The target is a PepSY domain-containing protein from Kingella, and the sequence used may be one domain of it.

Target sequence: MKPQLKWLAAALLLTSSLAATAEPQRIATDDEQNAIRMAKRISHGGLLVSTDKDWFNWDVNILSGCTYYRIEVSHSTGQVSSVKKDKLCGNPEALRELRAQAAEFRRTTNY

Starting nanobody, numbered sequentially along the chain: QVQLQESGGGLVQAGGSLRLSCAASGNIFSLYAIGWYRQAPGKEREFVAAISTRGLTLYADSVKGRFTISRDNAKNTVYLQMNSLKPEDTAVYYCASGNGYYWGQGTQVTVSS

Structure prediction before any mutation:
Amino acid sequence: MKPQLKWLAAALLLTSSLAATAEPQRIATDDEQNAIRMAKRISHGGLLVSTDKDWFNWDVNILSGCTYYRIEVSHSTGQVSSVKKDKLCGNPEALRELRAQAAEFRRTTNY
Amino acid sequence: QVQLQESGGGLVQAGGSLRLSCAASGNIFSLYAIGWYRQAPGKEREFVAAISTRGLTLYADSVKGRFTISRDNAKNTVYLQMNSLKPEDTAVYYCASGNGYYWGQGTQVTVSS
Repeated sequence: MKPQLKWLAAALLLTSSLAATAEPQRIATDDEQNAIRMAKRISHGGLLVSTDKDWFNWDVNILSGCTYYRIEVSHSTGQVSSVKKDKLCGNPEALRELRAQAAEFRRTTNY
Repeated sequence: QVQLQESGGGLVQAGGSLRLSCAASGNIFSLYAIGWYRQAPGKEREFVAAISTRGLTLYADSVKGRFTISRDNAKNTVYLQMNSLKPEDTAVYYCASGNGYYWGQGTQVTVSS
């Protein structure tokens, strides 16, 4: 597990306050926060559905309106390296599922 | 179910070469970067090398210039070519997916002096 950064030091103070009253939450690192910021510029905001990390990229998945964005942000450049979109305007079942995933993601993270 | 499986470990003399293979299930191979870690007795597991689904590579400083990671998309396999082996390369080598969730069982590499 990656150690927490300066952003997380402030969030650790919040999480130690909340640990007696709330479920544990994953705290974003500085590079994760940058990846989310970069991805949201592409998607024009929206709901975070999930984030994943590997050695090369953050994968940031965002539902913006009825469009599902899957965005890769390179660790080495800090820049967006891939954007894929699926328009789901005609698929209310998929939209409901993605909105449920976003709500769960928000509940289990501090974003 | 075995989703990542290493092979190719063994005993080799210092200065020698060995090629490790990591066979991956097709869904793992296509979705995740794949990489190698190693762990010597009594030491923490350390990163060795990784390759992205698009073929970008990353190496630990201790192996740069001696090890080469590659992928064969037809065989869903990632290779680690290890040249100029040193006794300090002795470890169990694990392949892993980039999200950290899938791991092989490990293959022993022993480099004798």

All structures and outcomes described here are computed predictions, and none has been tested in the laboratory.

The first design carries A33M+G35K. In the binder's CDR1, Ala33 rests against the target's Trp55 and Phe56, while Gly35 only grazes Trp55. The pair is predicted to bind far more weakly than the starting nanobody. No reliable pose emerges, perhaps because two long side chains cannot fit where small ones left room for the target's rings.

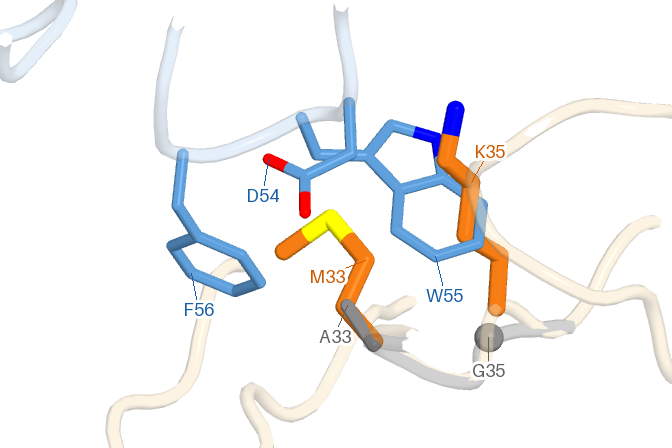
A33M+G35K beside the target's Asp54, Trp55 and Phe56, with old side chains in gray, new ones in orange and target residues in blue. Each close-up shows one of several predicted models, with close polar atoms joined by dashes; some don't hold up in repeat predictions, and the text doesn't count them.

A50Y+G98S+N99L replaces Ala50 of CDR2, which lies against the target's Trp55 and Phe56, and two CDR3 residues that lightly brush its Lys53 and Asp54. This design scores far below the start and cannot be placed with confidence. Tyrosine may crowd the aromatic pair, although the CDR3 mutations could also be responsible.

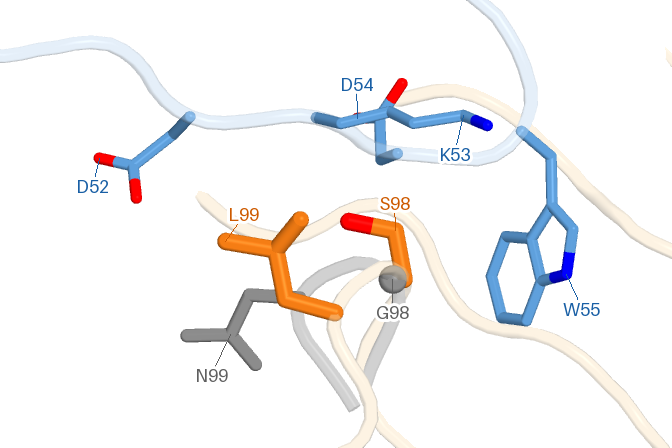
G98S and N99L near target residues Asp52 to Trp55.

A33K+I51Y+R54Y alters Ala33 again, along with Ile51, at the edge of the target's Phe56, and Arg54, which forms a salt bridge with the target's Glu72. The combination is a much poorer predicted binder. Its pose is uncertain, so the effects of added bulk and of losing the salt bridge cannot be separated.

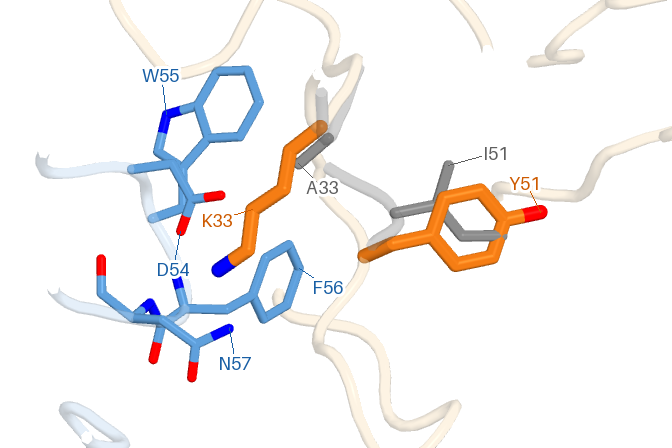
A33K and I51Y near target residues Asp54 to Asn57.

S30R+L31W changes two CDR1 residues that have no steady contact with the target. It comes out ahead in the prediction and becomes the best design so far. Arg30 forms a salt bridge with the target's Asp86, while Trp31 makes a backbone hydrogen bond to the target's Arg70 and lies against Arg70, Lys84 and Asp86. The binder's Tyr32 now also meets Arg70, and its Thr53 hydrogen-bonds to Lys84. The gain probably comes from engaging these strands, where long charged side chains offer both a partner for arginine and a surface for a broad ring.

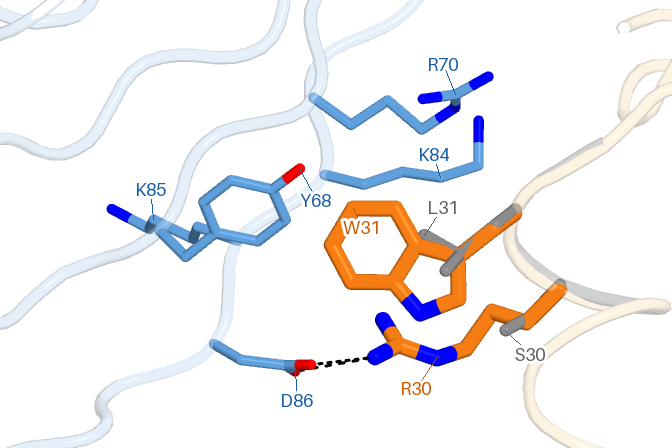
S30R+L31W with the target's Tyr68, Arg70, Lys84, Lys85 and Asp86.

On this new background, T53I replaces the CDR2 threonine that hydrogen-bonds to the target's Lys84. The mutation is expected to hurt badly. Ile53 makes only glancing contact with the target's Glu72 and Lys84, and the binder's Arg30 and Trp31 both lose Asp86. Isoleucine is branched like threonine but has no hydroxyl, which suggests that the hydrogen bond helps hold the neighbouring contacts in place.

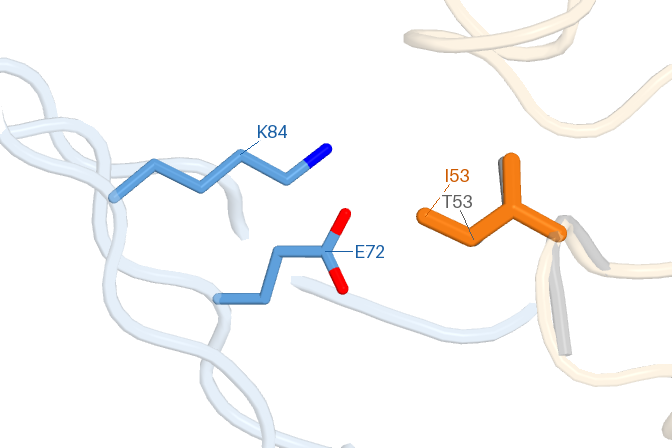
T53I beside the target's Glu72 and Lys84.

Y32N+R54F+G98I changes a residue in each CDR. Tyr32 leans on the target's Arg70, Arg54 now merely skims its Ser81 and Ser82, and Gly98 sits at the fringe of its Lys53 to Trp55. The design falls far behind in the prediction, with no dependable pose. Losing the ring against Arg70 and adding bulk at the other two sites are both plausible causes.

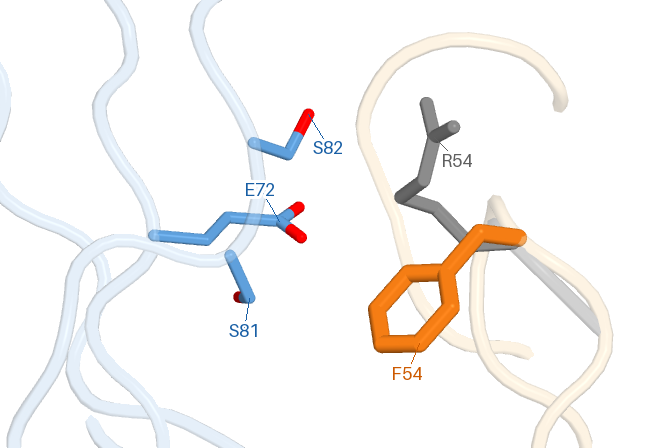
R54F near the target's Glu72, Ser81 and Ser82.

R30K+A50L+L58V alters the arginine paired with the target's Asp86, the alanine against its Trp55 and Phe56, and a CDR2 leucine that also touches Phe56. Predicted binding is much weaker, and the complex has no trustworthy arrangement. Although each mutation preserves charge or hydrophobic character, enlarging position 50 while shortening position 58 may spoil the fit around the rings.

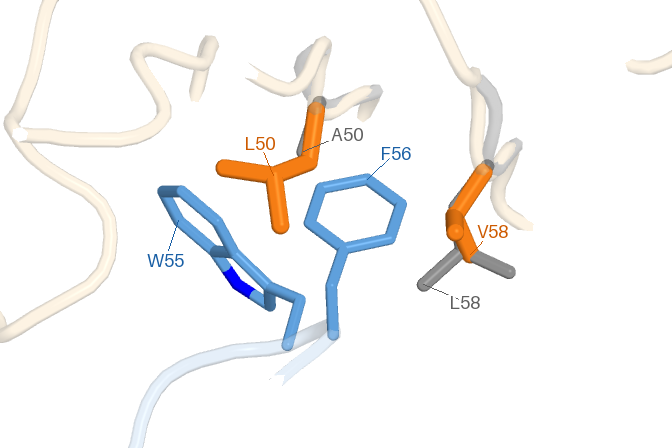
A50L and L58V around the target's Trp55 and Phe56.

G35I+S52W enlarges Gly35, just within reach of the target's Trp55, and Ser52 of CDR2, which contacts its Phe56. This pair scores far below the best design so far. No convincing pose is found, and crowding of the target's loop is a likely explanation.

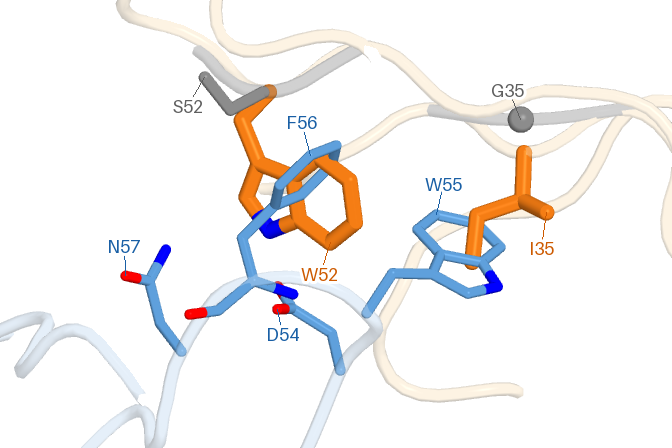
G35I+S52W beside target residues Asp54 to Asn57.

R30S+W31L+S52D restores the original residues at the two CDR1 positions that engage the target's Arg70, Lys84 and Asp86, and puts an acid in place of the serine against its Phe56. The result is a poorer predicted binder. Asp52 of the binder still touches Phe56, but Ser30 and Leu31 make no lasting contact. The binder's Tyr32, Thr53 and Asn99 also lose their respective partners, Arg70, Lys84 and the target's Asp52. The reversions could account for this, so the effect of S52D itself remains unclear.

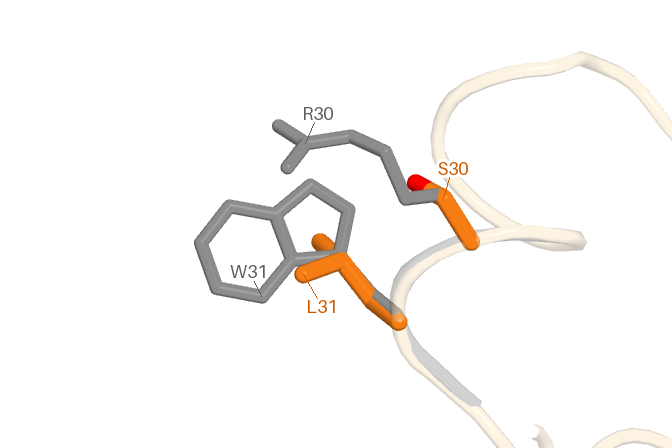
R30S and W31L, with no target residue close enough to be drawn.

R54G removes the CDR2 side chain that skims the target's Ser81 and Ser82. The design is predicted to bind more tightly and takes over as the best design so far. Gly54 has no steady target contact, so the contacts do not explain the gain. Glycine may let the loop settle more easily, or spare it a long side chain with little to do.

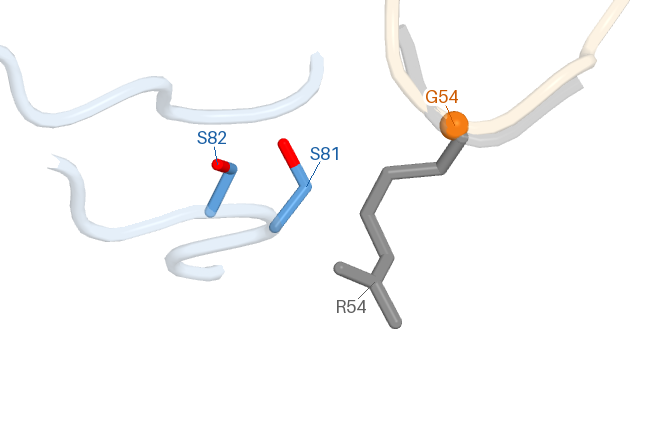
R54G near the target's Ser81 and Ser82.

With Gly54 carried forward, A33P+I51V+N99H changes Ala33 against the target's Trp55 and Phe56, Ile51 at the margin of Phe56, and Asn99 against the target's Asp52. It comes out far behind in the prediction. The new residues keep those contacts, and Pro33 adds the target's Asp54, but the binder's Arg30 loses its salt bridge to Asp86. Proline may constrain the CDR1 backbone unfavourably, though its role is not isolated.

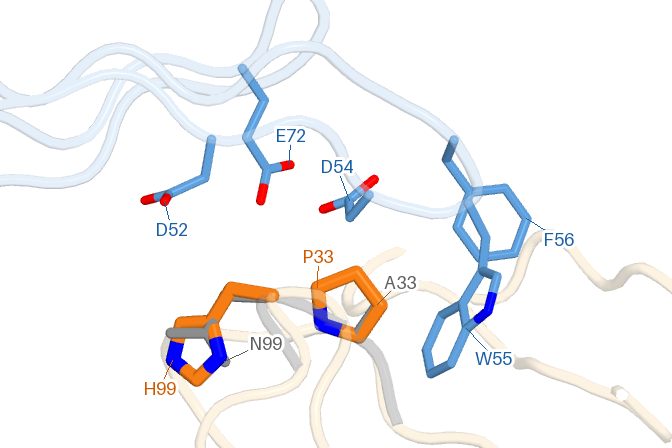
A33P and N99H with the target's Asp52, Asp54, Trp55, Phe56 and Glu72.

G35D gives an acidic side chain to the glycine that grazes the target's Trp55. It scores about level with the best design so far and is not adopted. Asp35 hydrogen-bonds to Trp55, while the binder's Ala33 and framework Tyr37 stop packing against that ring. The new bond and the lost packing may roughly cancel.

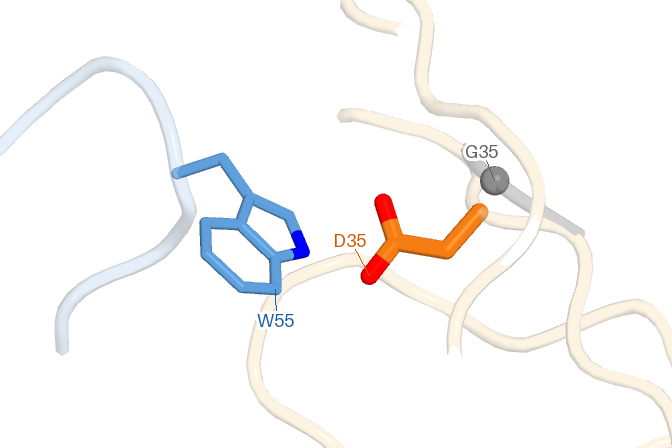
G35D beside the target's Trp55.

A50N+S52K replaces two small CDR2 residues, Ala50 against the target's Trp55 and Phe56, and Ser52 against Phe56. The pair is expected to hurt severely. The pose becomes unreliable, plausibly because larger, strongly polar groups suit this close aromatic contact poorly.

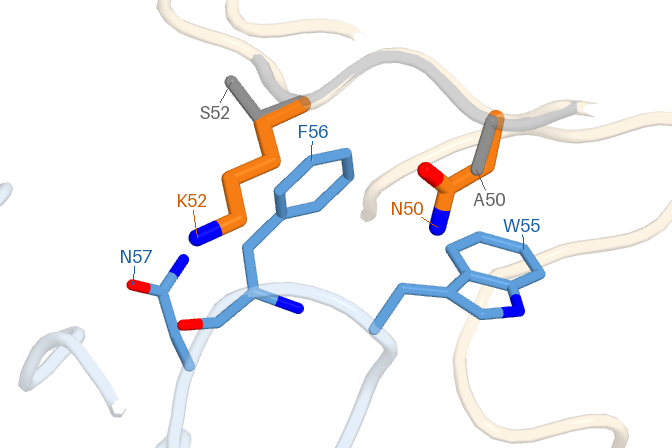
A50N+S52K near the target's Trp55, Phe56 and Asn57.

T53I is then tried on the Gly54 background, where Thr53 both hydrogen-bonds to the target's Lys84 and packs against it. The design is again predicted to bind far more weakly. Ile53 only brushes the target's Glu72, and the binder's Trp31, Tyr32 and Asn99 lose their contacts with Asp86, Arg70 and Asp52, respectively. Threonine therefore seems to support the wider interface on both backgrounds.

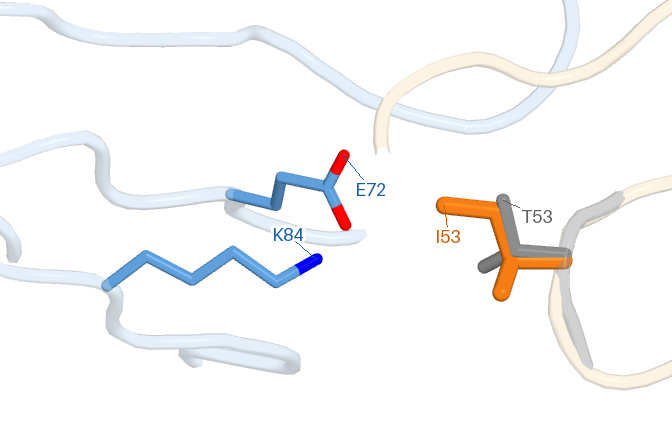
T53I with the target's Glu72 and Lys84.

R30D+L56M reverses the charge of the residue paired with the target's Asp86 and replaces a CDR2 leucine that touches its Phe56. This design is a poorer predicted binder. Met56 keeps the Phe56 contact, but the pose shifts, Asp30 scarcely reaches the target's Lys84, and the binder's Thr53 loses its hold on that lysine. Repulsion between Asp30 and Asp86 is a reasonable explanation, although methionine may contribute.

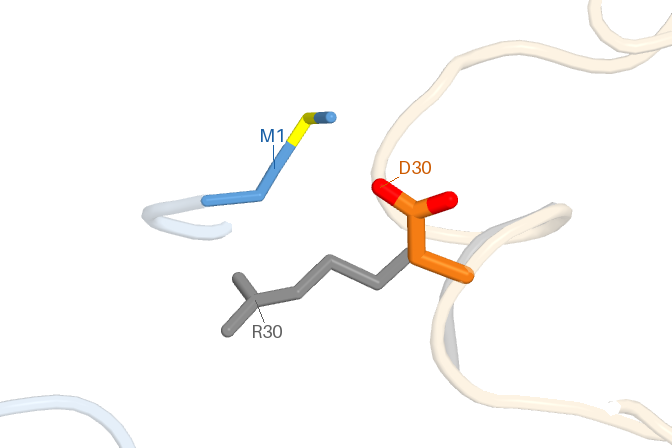
R30D with the target's Met1.

T53N puts another polar residue in place of the threonine bonded to the target's Lys84. It scores far below the best design so far. The binder shifts, Asn53 only grazes the target's Glu72 and Lys84, and the binder's Trp31 loses Asp86. Taken with the isoleucine results, this suggests that neither branching nor polarity is enough, and that the site needs threonine's compact shape and well-placed hydroxyl.

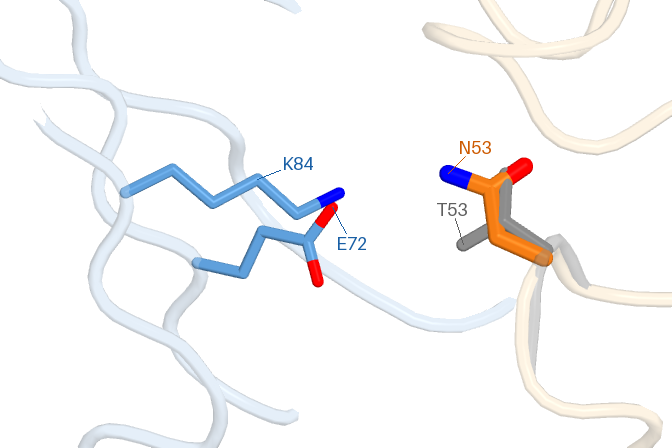
T53N beside the target's Glu72 and Lys84.

I34L+G35D+Y101D changes two CDR1 residues that lightly touch the target's Trp55, and a CDR3 tyrosine with no steady contact. The design comes out ahead in the prediction, and all three mutations enter the best design so far. Asp35 again hydrogen-bonds to Trp55 as the binder's Ala33 and Tyr37 lose their packing on it, and Ala33 now meets the target's Asp54. Since G35D alone was neutral, the gain appears to need I34L, Y101D or both. Neither new residue steadily touches the target, so their effect may be indirect.

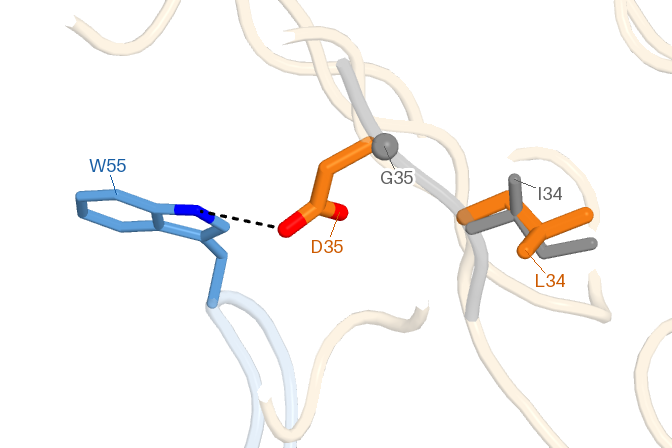
I34L and G35D near the target's Trp55.

On that background, A50S adds a hydroxyl to the alanine lying against the target's Trp55 and Phe56. The mutation is expected to hurt greatly. Ser50 still touches both rings, but the pose moves and the binder's Trp31 loses contact with the target's Lys85. Even a small polar group seems costly here, which fits the earlier designs containing larger residues at this position.

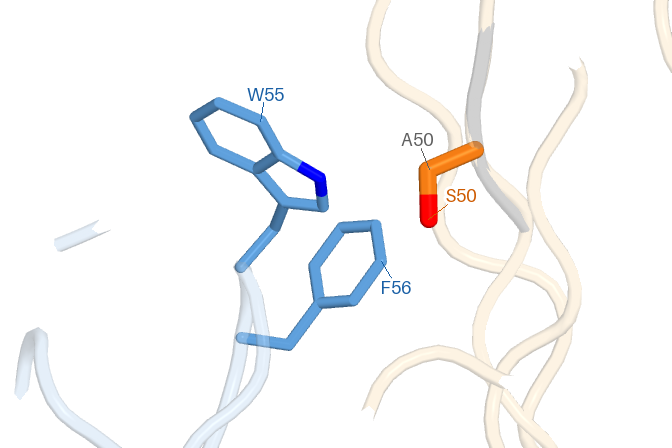
A50S against the target's Trp55 and Phe56.

R30V+S52R+T57N replaces the arginine paired with the target's Asp86, the serine against its Phe56, and a CDR2 threonine at the periphery of Phe56. Predicted binding is far weaker, and no pose can be assigned with confidence. The design probably suffers from losing the salt bridge, from crowding Phe56, or from both.

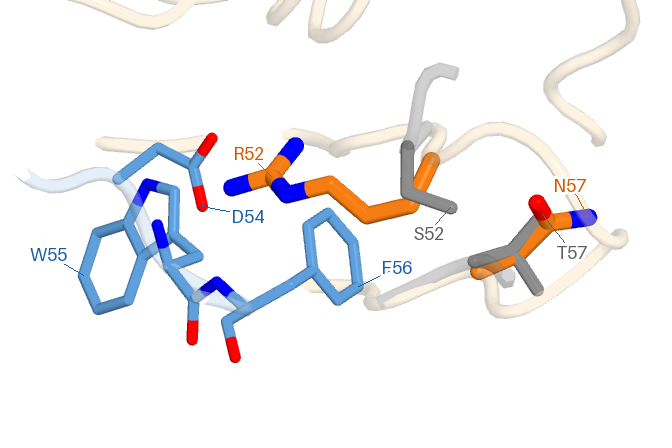
S52R and T57N near the target's Asp54, Trp55 and Phe56.

The best design overall carries S30R+L31W+I34L+G35D+R54G+Y101D. It scores far above the starting nanobody, and its interface is predicted with confidence.

Final sequence: QVQLQESGGGLVQAGGSLRLSCAASGNIFRWYALDWYRQAPGKEREFVAAISTGGLTLYADSVKGRFTISRDNAKNTVYLQMNSLKPEDTAVYYCASGNGDYWGQGTQVTVSS

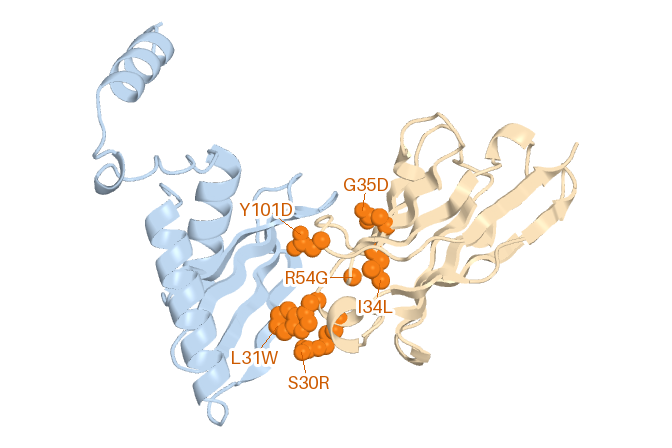
The whole final complex, with the target in pale blue, the binder in pale orange and side chains that differ from the start as orange spheres.

The predictions favor a binder that holds two parts of this target. The first is the loop bearing Trp55 and Phe56, which is best received by small residues at binder positions 33, 50 and 52, surrounded by the hydrophobic Phe47, Leu56 and Leu58. Alanine is preferred at 50, where even serine is costly. Aspartate at 35 can hydrogen-bond to Trp55, though it brings no predicted gain alone, and the binder's Asn99 adds a contact with the target's nearby Asp52.

The second is the charged strand surface formed by the target's Arg70, Lys84, Lys85 and Asp86. Here the predictions favor arginine at binder position 30 to pair with Asp86, aromatic rings at 31 and 32 to lie along Arg70 and its neighbours, and threonine at 53 to bond with Lys84. Once this surface is engaged, glycine is preferred to arginine at 54. The changes to avoid are replacing Thr53 or Ala50 and, on the less direct evidence of combined mutations, giving up Arg30 or placing bulky side chains at 33, 35 or 52, close to the target's two rings.